A binder for this site on 2-iminobutanoate/2-iminopropanoate deaminase faces mixed chemistry: acidic side chains, which are costly to strip of water, lie among nonpolar ones that benefit from burial. All structures and binding effects described here are computed, not measured.

Target sequence: MFEVIDTGADPSDVPVSEAVRAGGLFWSVHVSEDPVTGEPVFGDIETQARRTLQNLEIAIRAAGGSLANVVQMQVFLTERADAPGMNRIYTEFFREPYPVRATVVVKELITPGLRIEVLAHAVLDSA

Starting nanobody: EVQLVESGGGLVQPGGSLRLSCVGSGRNIKSYSMGWYRQAPGQEPEFLARIKTSGGIYYADSVKGRFTISRDLAKSTVYLQMDYLKPEDTAVYYCNARKSRFVFFAWGQGTQVTVSS

Predicted complex (target, then binder):
């Protein structure tokens, strides 16, 4: 049904894939972590958003796409005040036409000290 | 879930050595990627070393060659051997258990290491 994308990250024994594709569709999840080792990259929202979106770019390129293929983003923040800094970094990665996006504030993420998590959905159709 | 308790911290002179221990209870550490971090006041936690469930090991550049991570699965214990200690190594040291970047990440309570004359 779907293919797990090899992003170069170390394997793990938990029931989660970072990125998958099915036909021309792509789904992925990212946080502020080193893309090879998975160690958290702490810091302010701009640091964490940049790392997180870089991880998305690595994953979608490993699937044969680019950020231009992303059609939907879900952005989870732990602090409302972080939204402006996140948006500043976001425009370094996305330009018009922008994907649809939901941005919400949650109580916390699984790893203490992380401030952002994203889910991405893309259409990878290549002619 | 695993509970983690660090020990072995203390006061040491520059150039000295310490060995930290971290005992995992509730669940054996063999099910986790185990690591060490440190945090000085007002700073973000700094990654030091990790021993993966596979036994693979990696270190931060700042401590490579001076620090050695190891584990004893029979005792559910992970260790950090710290040699050639410098004043800059002064911090609270935390062991860490992780299953996946999205699933489980926990700290112990920490143990203070102070390197001074």
């Amino acid at each position: 049904m779907f293919e797990v994308i090899d992003t170069g990250a170390d394997p793990s024994d938990v029931p989660v894939s970072e990125a998958v594709r099915a036909g021309g569709l792509f789904w992925s999840v990212h946080v502020s972590e080193d893309p090879v080792t998975g160690e958290p990259v702490f810091g302010d929202i701009e640091t964490q958003a940049r790392r997180t979106l870089q991880n998305l770019e690595i994953a979608i390129r490993a699937a044969g796409g680019s950020l231009a293929n992303v059609v939907q983003m879900q952005v989870f923040l732990t602090e409302r005040a972080d939204a402006p800094g996140m948006n500043r970094i976001y425009t370094e990665f996305f330009r018009e036409p922008y994907p649809v996006r939901a941005t919400v504030v949650v109580k916390e993420l699984i790893t203490p000290g992380l401030r952002i998590e994203v889910l991405a959905h893309a259409v990878l159709d290549s002619a | 879930e695993v509970q983690l308790v660090e020990s072995g911290g203390g006061l040491v002179q520059p150039g000295g050595s310490l060995r930290l221990s971290c005992v995992g209870s509730g669940r054996n550490i063999k099910s986790y990627s185990m690591g060490w971090y440190r945090q000085a006041p007002g700073q973000e936690p700094e990654f030091l070393a990790r021993i993966k469930t596979s036994g693979g090991i990696y270190y931060a550049d700042s401590v490579k060659g001076r620090f050695t991570i190891s584990r004893d699965l029979a005792k559910s214990t992970v260790y950090l051997q710290m040699d050639y200690l410098k004043p800059e190594d002064t911090a609270v040291y935390y062991c860490n258990a992780r299953k996946s970047r999205f699933v489980f990440f926990a700290w112990g309570q920490g143990t203070q290491v102070t390197v001074s004359s």

Numbering is sequential along each chain, not by an antibody scheme. Every substitution is in the binder, and each mutant is built from and compared with the incumbent, the best design so far.

Ser31 in CDR1 makes no lasting target contact. Does Ser31→Arg leave the target bound more firmly? No, just as firmly, by prediction. Arginine finds no steady partner either, and the incumbent stays.

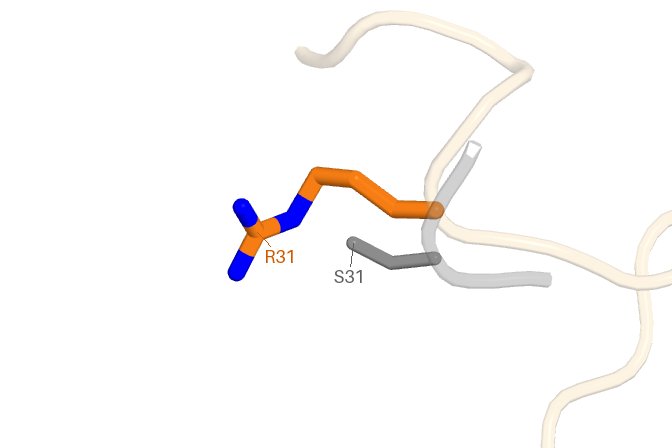
Ser31→Arg has no target residue near enough to draw; close-ups show old side chains gray, new ones orange and target residues blue. Only one of the repeated predictions is pictured each time, with dashes for its possible hydrogen bonds; only those that persist from model to model count as bonds in the text.

Tyr58 in CDR2 rests against target Thr37 and Glu39, hydrogen-bonding to Glu39 and the Thr37 backbone. Is Tyr58→Arg likely to make the binder stickier? No, predicted binding is about unchanged, so tyrosine stays. Arginine touches both residues, and its salt bridge to Glu39 may offset the lost hydrogen bonds.

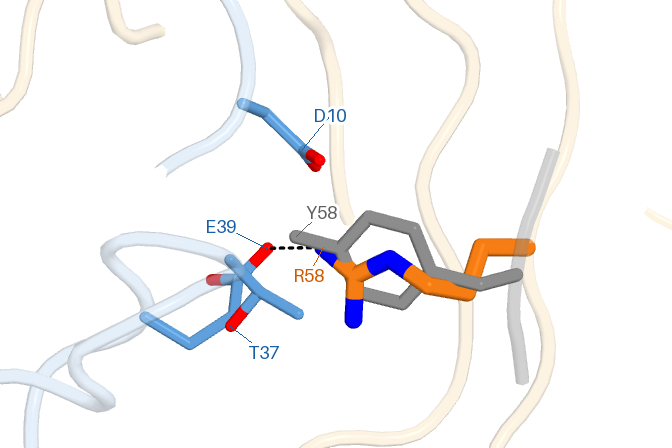
Tyr58→Arg with target Asp10, Thr37 and Glu39.

Phe105 in CDR3 lies against target Pro40 and Thr111. Would Phe105→Leu be a gain or a loss for binding? A predicted loss. Leucine retains only Thr111, and binder Phe102 loses target Val31. The smaller side chain probably cannot span the patch.

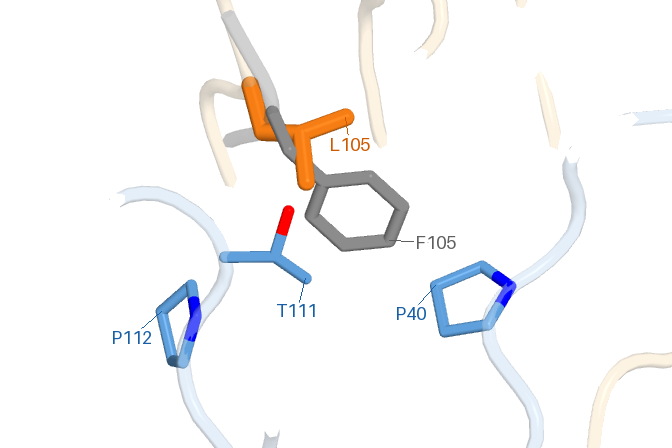
Phe105→Leu with target Pro40, Thr111 and Pro112.

Tyr58 engages target Thr37 and Glu39, while Ser100 in CDR3 touches target Val14. How does Tyr58→Lys + Ser100→Lys alter the interaction? The modelled interaction is diminished. No reliable bound structure emerges to explain why, and neither lysine can be singled out.

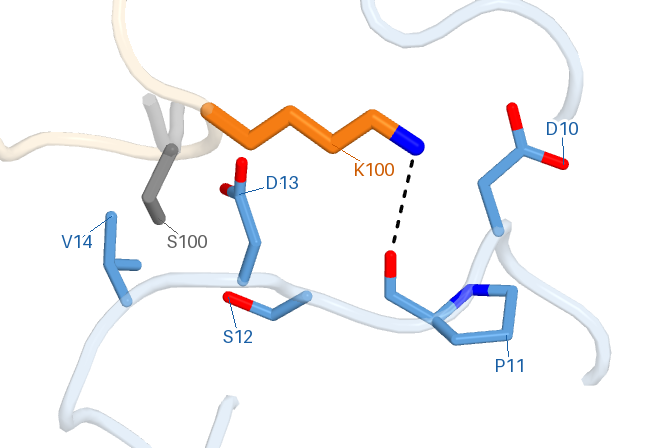
Ser100→Lys with target residues Asp10 through Val14.

Lys30 in CDR1 has no steady target partner, whereas Arg101 in CDR3 forms salt bridges with target Glu18 and Glu33. Does Lys30→Ser + Arg101→Lys hold the target more firmly? Yes, more firmly in the model, and this becomes the incumbent. Ser30 makes no lasting contact, Lys101 keeps both bridges, and binder Phe102 gains target Glu117. The slimmer lysine may let the loop settle, though neither substitution is tested alone.

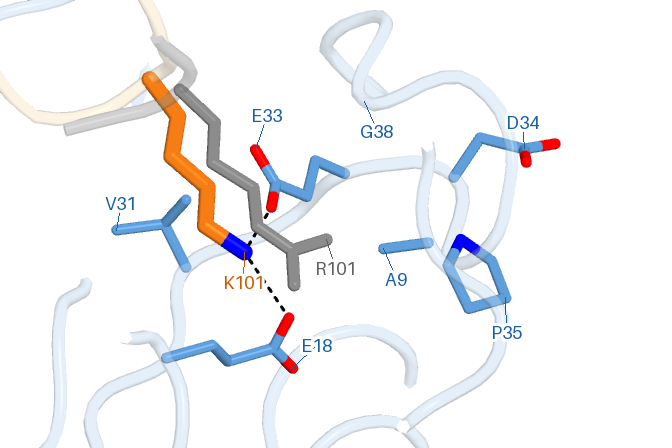
Arg101→Lys with target residues including Glu18, Val31 and Glu33.

Lys99 in CDR3 grazes target Val14, and Lys101 pairs with target Glu18 and Glu33. Is Lys99→Ile + Lys101→Pro likely to make the binder stickier? No, it is predicted to be far less sticky. No dependable binding arrangement is found; losing positive charge or reshaping the loop could be responsible.

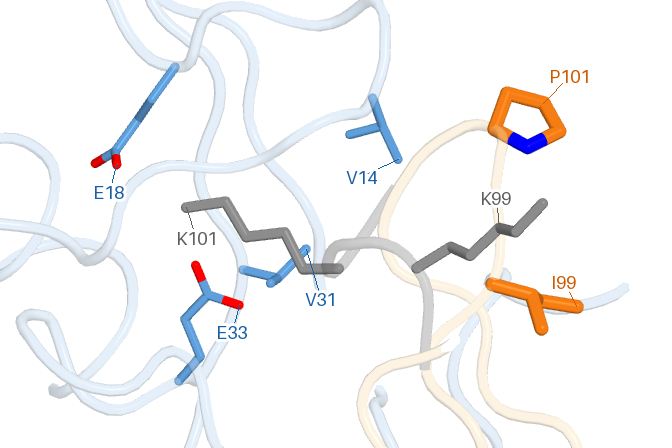
Lys99→Ile + Lys101→Pro laid onto the incumbent's pose, with target Val14, Glu18, Val31 and Glu33.

Would Lys101→Pro alone, replacing that same salt-bridging lysine, be a gain or a loss? A computed gain, and it is carried forward. Proline meets target Val31, suggesting that nonpolar contact or loop stiffening outweighs the bridges. This implicates Ile99 in the previous loss, at least alongside proline, although Lys99's faint contact does not explain why.

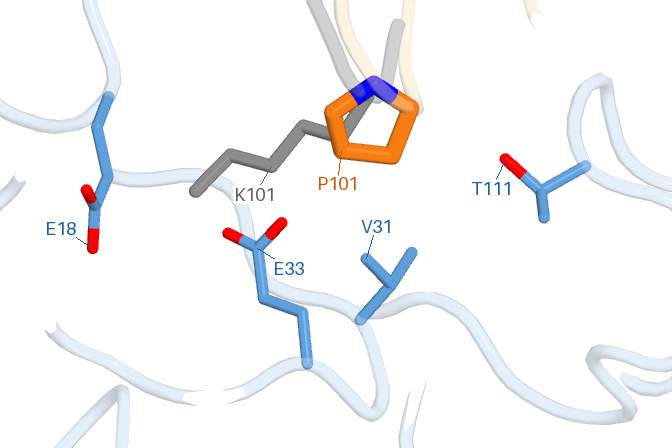
Lys101→Pro with target Glu18, Val31, Glu33 and Thr111.

Arg98 in CDR3 hydrogen-bonds to the target backbone at Thr37 and Gly38 and pairs with Glu39; Pro101 touches target Val31. How does Arg98→Ser + Pro101→Met alter the interaction? The predicted interaction is enhanced, and both substitutions are kept. Ser98 has no steady contact, but Met101 reaches target Val31, Glu33, Pro40 and Thr111, with a backbone hydrogen bond to Thr111. Binder Phe102 adds target Glu18. Broader packing plausibly repays the lost polar contacts, though the credit cannot be divided.

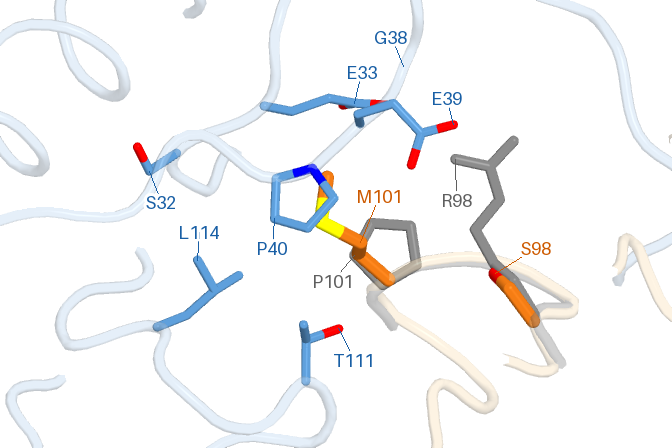
Arg98→Ser + Pro101→Met with target residues including Glu33, Glu39, Pro40 and Thr111.

Lys99 brushes target Ser12 and Val14, while Phe102 in CDR3 nestles among target Val16, Glu18, Val29, His30, Val31 and Glu117. Does Lys99→Asp + Phe102→Ser leave the target bound more firmly? No, far less firmly, by prediction, and the binder cannot be placed with confidence. Removing the ring, adding negative charge near an acidic surface, or both may be the cause.

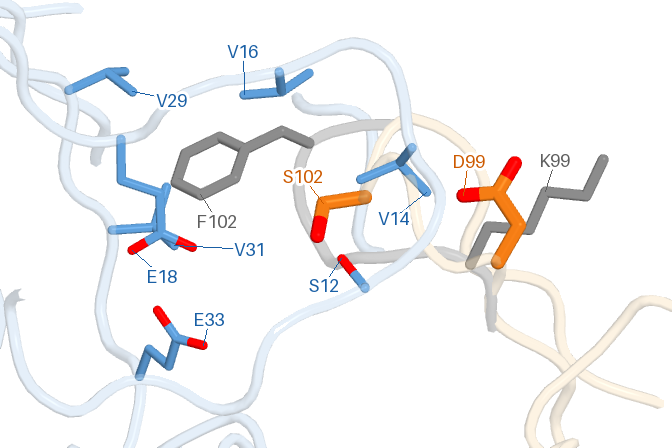
Lys99→Asp + Phe102→Ser laid onto the incumbent's pose, with target residues including Val14, Val16, Val29 and Val31.

Met101 contacts target Val31, Glu33, Pro40 and Thr111. Is Met101→Leu likely to make the binder stickier? Yes, it is expected to be stickier, and it becomes the incumbent. Leucine keeps the backbone hydrogen bond and all the packing except that against Thr111, while binder Phe102 loses target Val16. The contacts do not explain the gain; perhaps the less flexible leucine costs less to immobilize.

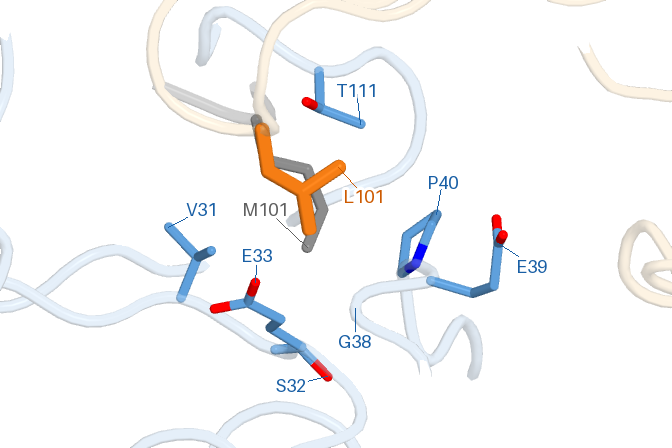
Met101→Leu with target residues including Val31, Glu33, Pro40 and Thr111.

Tyr58 still hydrogen-bonds to target Thr37 and Glu39. Would Tyr58→His be a gain or a loss? Neither one, as modelled, so tyrosine stays. Histidine merely rests against Thr37, while binder Lys99 settles against target Val14. Tyrosine's hydrogen bonds seem replaceable.

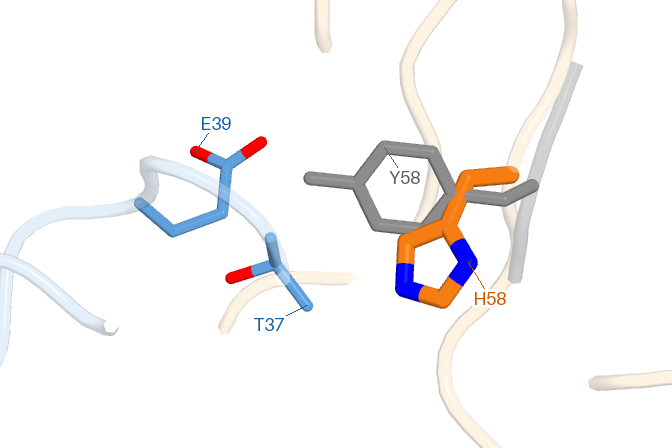
Tyr58→His with target Thr37 and Glu39.

With Tyr58 on target Thr37 and Glu39, and Phe102 on the target patch around Val29, how does Tyr58→Asp + Phe102→Trp alter the interaction? The computed interaction is greatly diminished. Asp58 loses steady contact, possibly repelled by Glu39. Trp102 touches target Val16, Val29, His30 and Val31 and hydrogen-bonds to Glu117, but leaves Glu18. Its share of the loss is unknown.

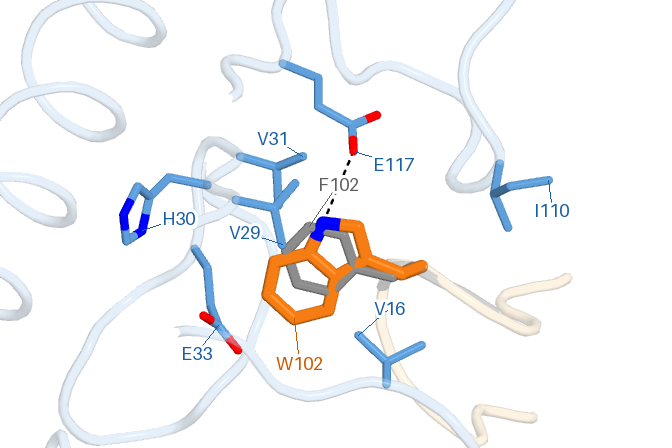
Phe102→Trp with target residues including Val16, Val29, His30 and Glu117.

Lys99 skims target Ser12 and Val14, and Leu101 sits against target Val31, Glu33 and Pro40. Does Lys99→Leu + Leu101→Pro hold the target more firmly? No, less firmly in the model. Leu99 only grazes Val14. Pro101 keeps Glu33 and the backbone hydrogen bond to target Thr111 but loses Val31 and Pro40. Binder Tyr37, Tyr58 and Phe102 also shed contacts, suggesting a generally looser fit.

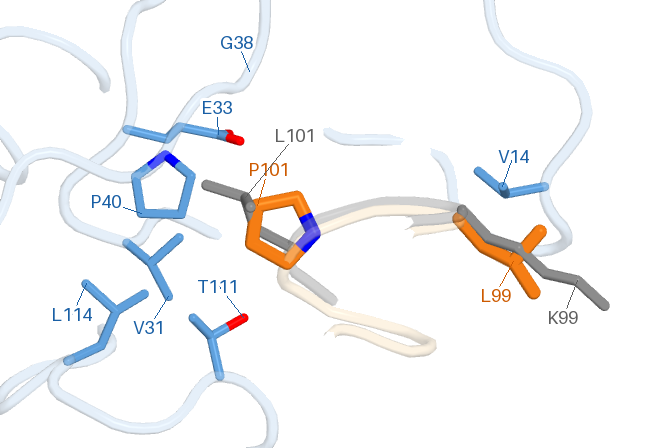
Lys99→Leu + Leu101→Pro with target residues including Val14, Val31, Glu33 and Pro40.

Arg50 in CDR2 forms a salt bridge with target Glu39, and Phe105 covers target Pro40 and Thr111. Is Arg50→Tyr + Phe105→Glu likely to make the binder stickier? No, far less sticky, by prediction, with no trustworthy bound structure. Losing the charge pair and putting a carboxylate on a largely nonpolar patch could each contribute.

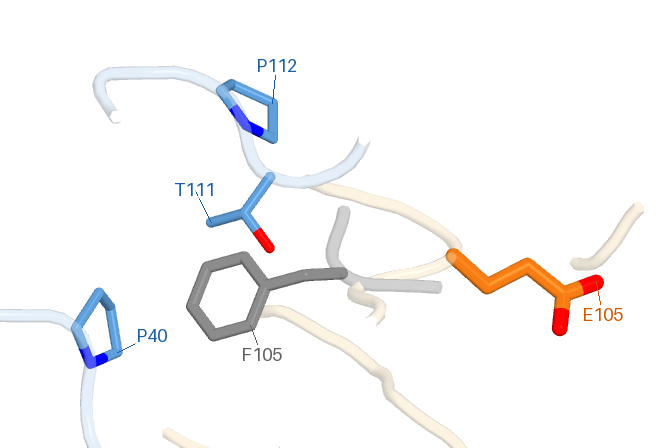
Phe105→Glu laid onto the incumbent's pose, with target Pro40, Thr111 and Pro112.

Thr53 in CDR2 lacks a steady target contact, while Leu101 meets target Val31, Glu33 and Pro40. Would Thr53→Pro + Leu101→Pro be a gain or a loss? A predicted loss. Pro53 finds no partner, Pro101 keeps only Val31 and the backbone hydrogen bond to target Thr111, and binder Tyr37 loses Pro40. Proline probably fills less of the space than leucine, though an effect of Pro53 cannot be excluded.

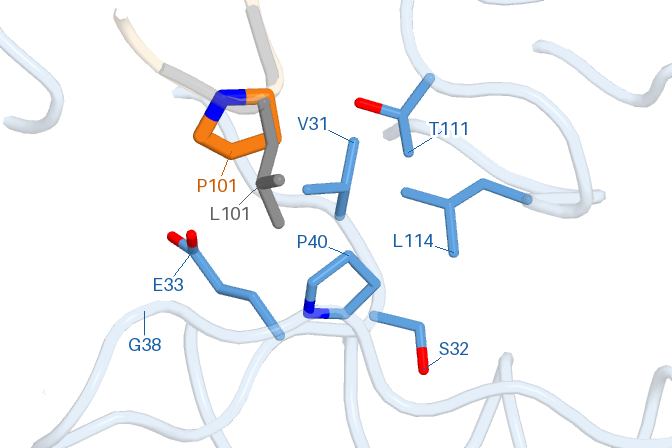
Leu101→Pro with target residues including Val31, Glu33, Pro40 and Thr111.

The best design carries Lys30→Ser + Arg98→Ser + Arg101→Leu. It is predicted to bind far better than the starting nanobody, with a confidently modelled interface.

Final sequence: EVQLVESGGGLVQPGGSLRLSCVGSGRNISSYSMGWYRQAPGQEPEFLARIKTSGGIYYADSVKGRFTISRDLAKSTVYLQMDYLKPEDTAVYYCNASKSLFVFFAWGQGTQVTVSS

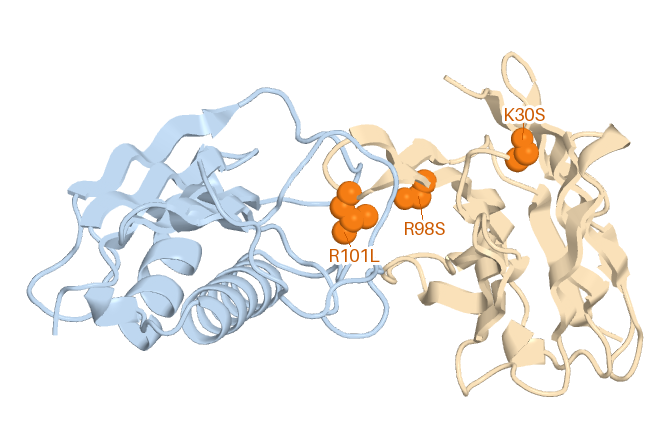
The final complex, with the target pale blue, the binder pale orange and the substituted side chains as orange spheres.

The predictions favor a binder with a nonpolar CDR3 face: leucine at 101 against target Val31, Glu33 and Pro40, phenylalanine at 102 on the target's Val29 to Val31 stretch, and phenylalanine rather than leucine at 105 over target Pro40 and Thr111. Salt bridges from binder positions 98 and 101 appear dispensable given that packing. Binder Arg50 and Tyr37 remain polar partners for target Glu39, while framework Pro45 and Trp107, never varied, cover target Phe42. Binder position 58 accepts tyrosine, arginine or histidine.

The predictions disfavor new acidic side chains at binder positions 58, 99 and 105, replacing Lys99, lysines at 58 and 100 together, and trading Leu101 for proline, although each of these cautions rests on paired substitutions.